# Design review of a nanobody against a halobacterial response regulator receiver protein

Target, a response regulator receiver protein from Halobacteria: MAPPDRIEHLLLAEDNPGDVRLTKELLKGWDRDPTVHVVSDGADALDFLHQSGEHGDAPRPDVVLLDLNLPRVDGTEVLRELDDDVRDIPVIVLSGTEPGGDKELDDLEDRVQAVAVKPLDVDVLDEVARSVQN

Starting nanobody, numbered sequentially along its chain: QVQLVESGGGSVQAGGSLRLSCAASGVTSDIRIMGWFRQAPGKQREFVAAIRLSDERTYYADSVKGRFTITRDNAKNTMYLQMDSLKPEDTAVYYCNARELNSRLRHENYWGQGTQVTVSS

All structures and changes in binding were predicted by computer, and none was measured in the lab.

Design 1. The predicted interaction between the target and the R32W+R99Y variant suffered badly, leaving the starting nanobody as the current lead. Binder Arg32 in CDR1 had formed a salt bridge with target Asp123, while Arg99 in CDR3 had rested against target Val117 and hydrogen-bonded to the target backbone at Val117 and Lys118. The aromatic replacements lacked arginine's charge and flexible reach. The variant could not be placed reliably, and the loss could not be assigned to either substitution.

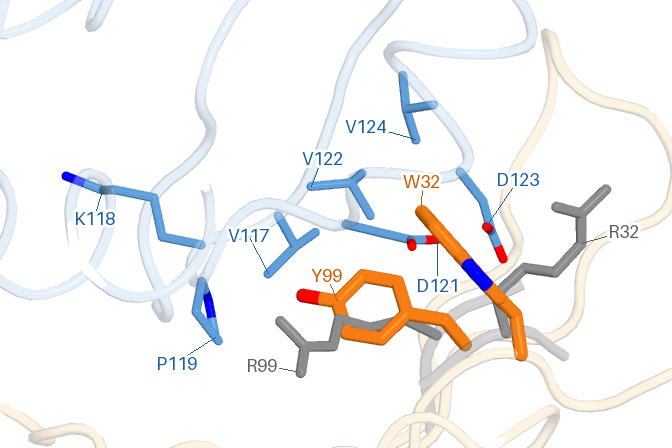
R32W+R99Y overlaid on the earlier pose near target Val117, Lys118 and Asp123, with old side chains gray, new ones orange and target residues blue. Only one of the repeated predictions is pictured each time, with dashes for its possible hydrogen bonds; the discussion ignores those that don't recur across predictions.

Design 2. Introducing R32K+A50P+R104P brought a steep decline in predicted binding, and the substitutions were dropped. Lysine preserved the charge that binder Arg32 had offered target Asp123. Ala50 in CDR2 and Arg104 in CDR3 had only grazed target Pro119 and Gln113, respectively, so they had little contact to lose. The prolines may have distorted the nanobody's backbone, though no dependable complex emerged to show it.

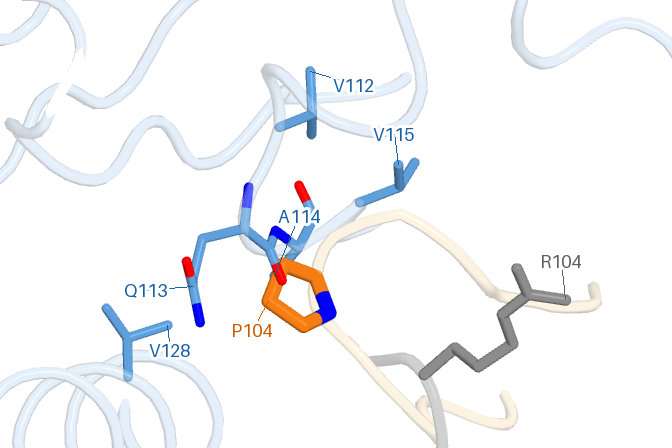
R104P overlaid on the earlier pose, beside target Gln113, Ala114 and Val115.

Design 3. The I33V+S54D+L101Q variant, set against the current lead, was a far weaker predicted binder and was discarded. Binder Ile33 had leaned on target Asp121, and binder Leu101 on target Val124. Valine shortened the first side chain and glutamine made the second polar, while aspartate put a negative charge where binder Ser54 had brushed target Asp123. Any of these could have contributed, since the new arrangement was too uncertain to interpret.

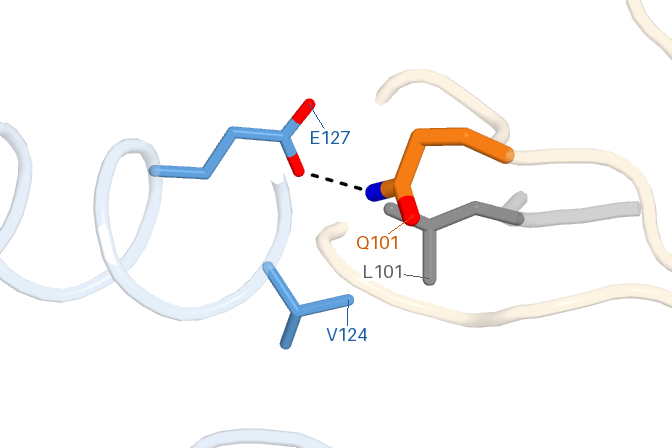
L101Q with target Val124 and Glu127.

Design 4. Grafting I33M onto the current lead improved its modelled grip on the target, and this variant became the lead. Met33 in CDR1 lay against target Asp121, just as isoleucine had, and binder Leu101 picked up packing against target Glu127. The longer, unbranched side chain may have let the surfaces settle together more comfortably. The gain belonged to this substitution alone, although the local contacts did not explain it.

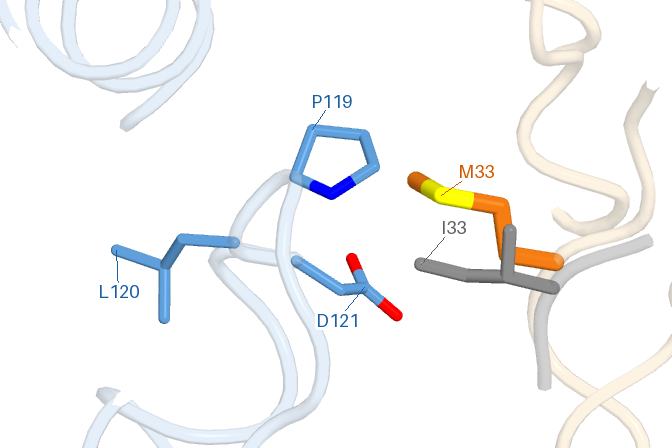
I33M with target Pro119, Leu120 and Asp121.

Design 5. For Y59D+R104K+L105I, the predicted consequence for complex formation was a large loss, and the current lead stood. Tyr59 in CDR2 had covered target Leu26, a nonpolar partner ill suited to aspartate. In CDR3, Arg104 had paired with target Glu109, and Leu105 had nestled among target Ala114, Glu127 and Val128 while bonding backbone to backbone with target Val115. Lysine kept the charge, but isoleucine's different branching may have fitted poorly. No trustworthy structure was available to separate these effects.

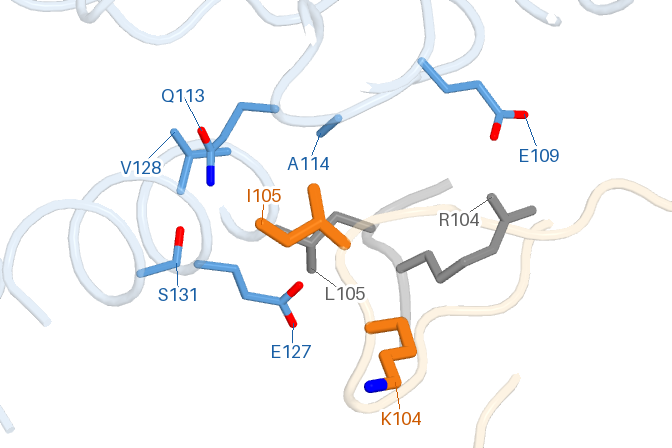
R104K+L105I with target Glu109, Ala114, Glu127 and Val128.

Design 6. In a word, the prediction for H107T+N109Q was better, and both CDR3 substitutions were carried forward with Met33. Binder Thr107 retained histidine's main-chain bond to target Val115 and its packing against target Ala116 and Val117, but traded a hydrogen bond to the Val117 backbone for one to the Val115 backbone. Binder Gln109 kept asparagine's contact with target Val117 and also reached target Thr97, packing against it and bonding to its backbone. Threonine's preference for extended strands and glutamine's extra length plausibly suited this edge of the target, but neither was tested alone.

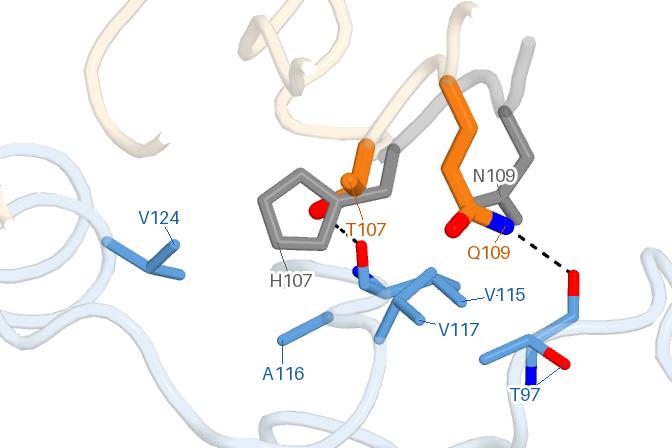
H107T+N109Q with target Thr97, Val115, Ala116 and Val117.

Design 7. The computed interaction with the target was essentially unaffected by S103P, which was not retained. Neither serine nor proline at this CDR3 position made a lasting contact with the target. The loop apparently tolerated a more rigid backbone here without profiting from it.

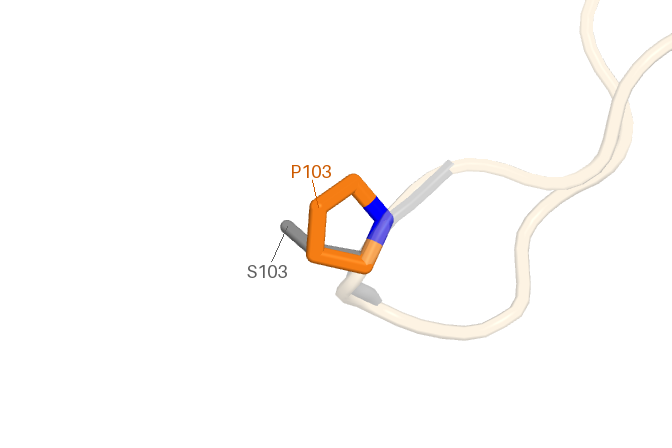
S103P, with no target residue near enough to be drawn.

Design 8. Introducing R32N+R52N+R57E produced no real shift in predicted binding, so the current lead stayed. Binder Arg32 had formed salt bridges with target Asp123 and Glu127, while in CDR2 Arg52 had bonded to the backbone of target Gly29 and Arg57 had rested on that glycine. Both asparagines only skimmed the target's aspartates, and binder Glu57 found no consistent partner. Binder Arg106 gained a bond to the backbone of target Glu109, and binder Leu105 lost contact with target Val128. The replaced arginines therefore seemed dispensable in this setting.

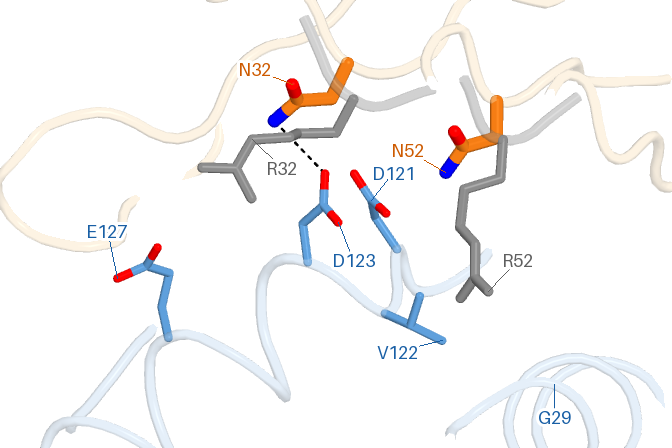
R32N+R52N with target Gly29, Asp121, Asp123 and Glu127.

Design 9. The R52L variant, set against the current lead, was predicted to be a roughly equivalent binder and was not adopted. Leucine could not keep arginine's hydrogen bond to target Gly29 and made only glancing contact with target Asp121. Binder Arg57 took up a bond to that glycine's backbone, perhaps compensating, while binder Leu105 again slipped off target Val128.

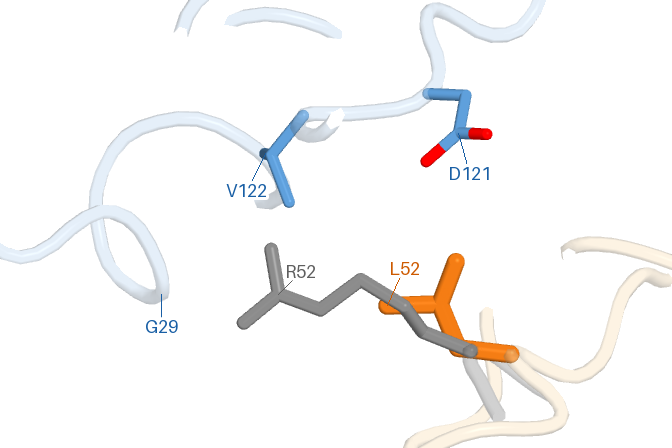
R52L with target Gly29, Asp121 and Val122.

Design 10. Grafting Y59E+L101K+R106I onto the current lead left its modelled grip about unchanged, and the set was not kept. Binder Glu59 preserved tyrosine's packing against target Glu25 and Leu26 and added target Leu22, at the price of like charges meeting at Glu25. Binder Lys101 gave up leucine's contacts with target Val124 and Glu127. Binder Ile106 lost arginine's salt bridge to target Glu109 and its bond to target Gln113, and scarcely reached target Val115. Elsewhere in CDR3, Leu105 lost its bond to target Val115 and its contact with target Glu127, but Asn102 bonded to that valine's backbone. Binder Arg104 swapped its salt bridge with target Glu109 for a backbone bond, and binder Arg99 added packing against target Pro119. This rearrangement may have offset the losses.

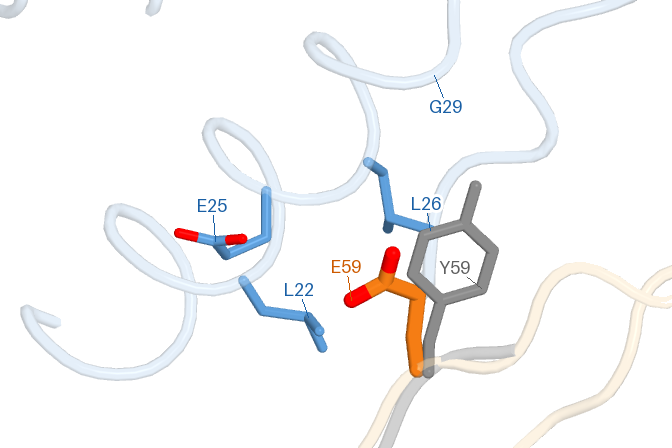
Y59E with target Leu22, Glu25 and Leu26.

Design 11. The expected consequence of M33V+R99E+R106W was a severe loss of binding, and the variant was set aside. Binder Arg99 had hydrogen-bonded to the target backbone at Val117, Lys118 and Pro119, and glutamate could not donate such bonds. Tryptophan removed the charge that binder Arg106 had paired with target Glu109, and valine replaced the helpful methionine beside target Asp121. No credible complex resulted. Since design 10 had tolerated losing Arg106, suspicion fell more on the other substitutions, though tryptophan's bulk could also have mattered.

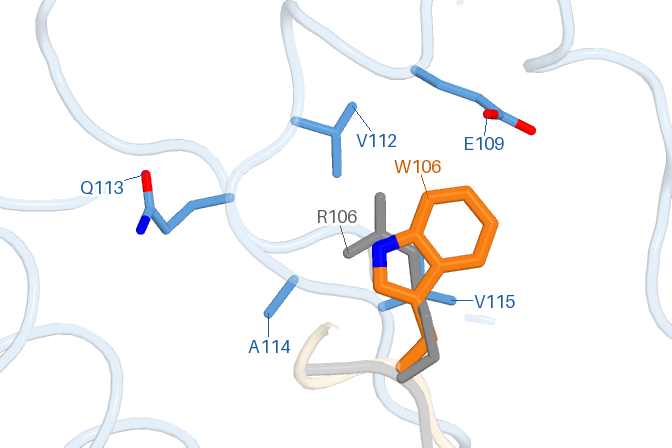
R106W with target Glu109, Gln113 and Val115.

Design 12. Summed up briefly, R99I+L105Y+T107M was far worse in predicted binding, and the current lead held. All three binder positions had engaged the target stretch from Ala114 to Pro119. Isoleucine could not reproduce arginine's side-chain hydrogen bonds, tyrosine may have been too large for leucine's niche, and methionine lacked threonine's hydroxyl. With the variant's placement unresolved, these explanations remained inferences.

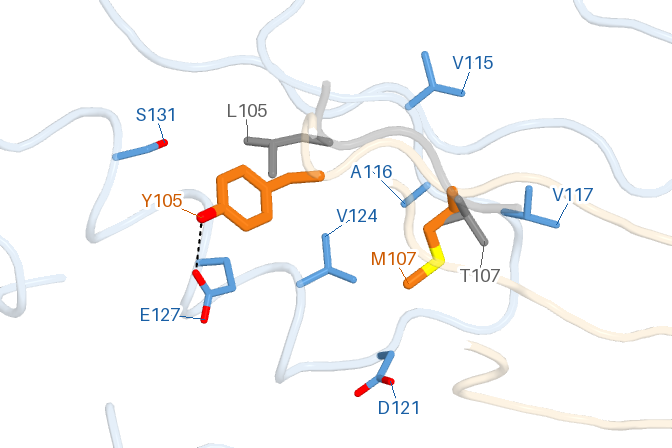
L105Y+T107M with target Val115, Ala116, Val117 and Glu127.

Design 13. The modelled interaction between the target and the R52W+D55S+L105Q variant suffered greatly, and nothing was carried forward. Binder Asp55 had held no regular contact, and the bond from binder Arg52 to target Gly29 had already proved expendable. That pointed toward polar glutamine replacing binder Leu105 beside the nonpolar target residues Ala114 and Val128. Without a reliable structure, however, a clash from the tryptophan could not be excluded.

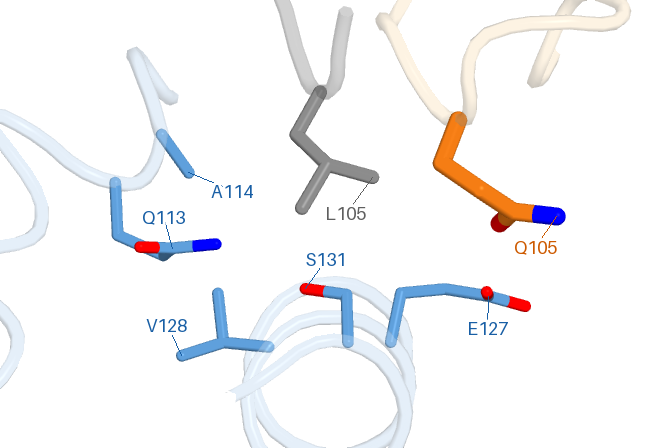
L105Q overlaid on the earlier pose, near target Ala114, Glu127 and Val128.

Design 14. Introducing R32L+R52G+R99Y gave a sharp decline in expected binding, leaving the current lead in place. The substitutions removed the binder arginines that had engaged, respectively, target Asp123 and Glu127, target Gly29, and the target backbone from Val117 to Pro119. No convincing binding mode remained. Design 8 had tolerated asparagine at the first two positions, making R99Y the likeliest cause, consistent with design 1.

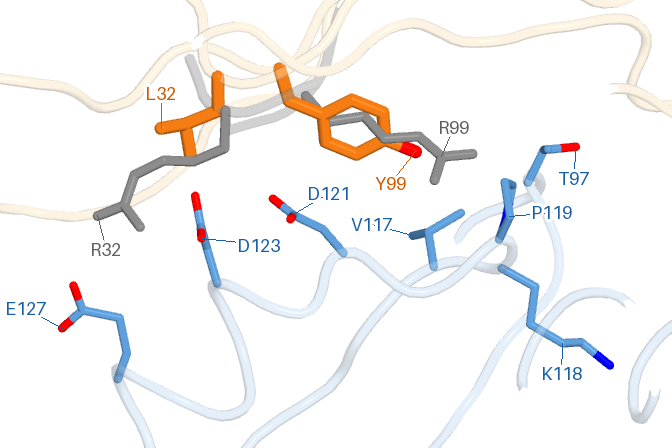
R32L+R99Y overlaid on the earlier pose, near target Val117, Lys118, Pro119 and Asp123.

Design 15. The S54G+E56G+R57S variant, set against the current lead, was a stronger predicted binder and replaced it. In CDR2, Ser54 had lightly touched target Asp123, Glu56 had lacked a stable partner, and Arg57 had lain against target Gly29. None of the new residues held a persistent contact. Instead, binder Arg52 gained salt bridges with target Asp121 and Asp123, and binder Lys65 no longer sat near the like charge of target Arg21. The smaller, more flexible residues may have freed Arg52 to reach the acidic patch, although no single substitution could be credited.

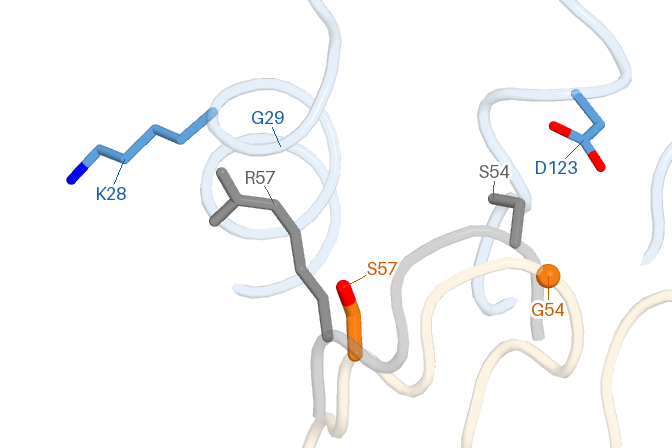
S54G+R57S with target Lys28, Gly29 and Asp123.

Design 15 was the best overall, combining I33M+S54G+E56G+R57S+H107T+N109Q. Its predicted binding was far better than that of the starting nanobody, and its interface was modelled with confidence.

Final sequence: QVQLVESGGGSVQAGGSLRLSCAASGVTSDIRMMGWFRQAPGKQREFVAAIRLGDGSTYYADSVKGRFTITRDNAKNTMYLQMDSLKPEDTAVYYCNARELNSRLRTEQYWGQGTQVTVSS

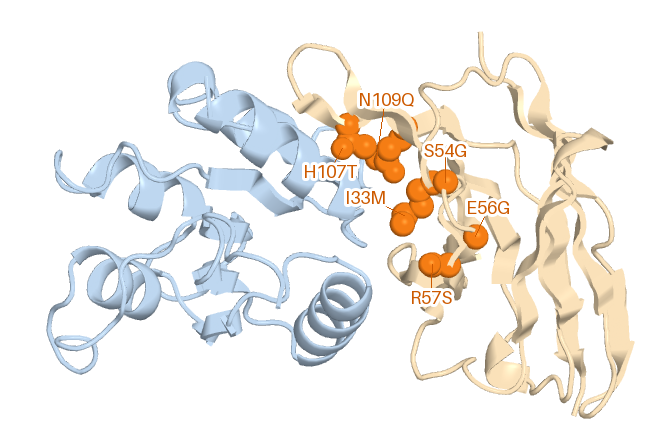
The whole final complex, with the target pale blue, the binder pale orange and the side chains that differ from the start as orange spheres.

The predictions favored a CDR3 running along target Ala114 to Pro119, combining hydrogen bonds to the backbone with nonpolar packing. On the binder, that meant arginine at 99 as a hydrogen-bond donor, leucine at 105 against target Ala114 and Val128, and the polar pair Thr107 and Gln109, which extended the contact to target Thr97. Every design that replaced binder Arg99 or Leu105 fared far worse, although other substitutions always came along.

Around that core, the predictions favored methionine at binder position 33 and small residues at 54, 56 and 57, with binder Arg52 facing target Asp121 and Asp123. The framework supplied Phe37 against target Thr97 and Phe47 against target Leu22 and Pro119, though neither was varied. Binder positions 32, 52, 59, 101, 103 and 106 tolerated some replacements without gaining from them. The changes to avoid were replacing Arg99, altering the shape or polarity of Leu105 and, more tentatively, placing valine at binder position 33 or prolines at 50 and 104.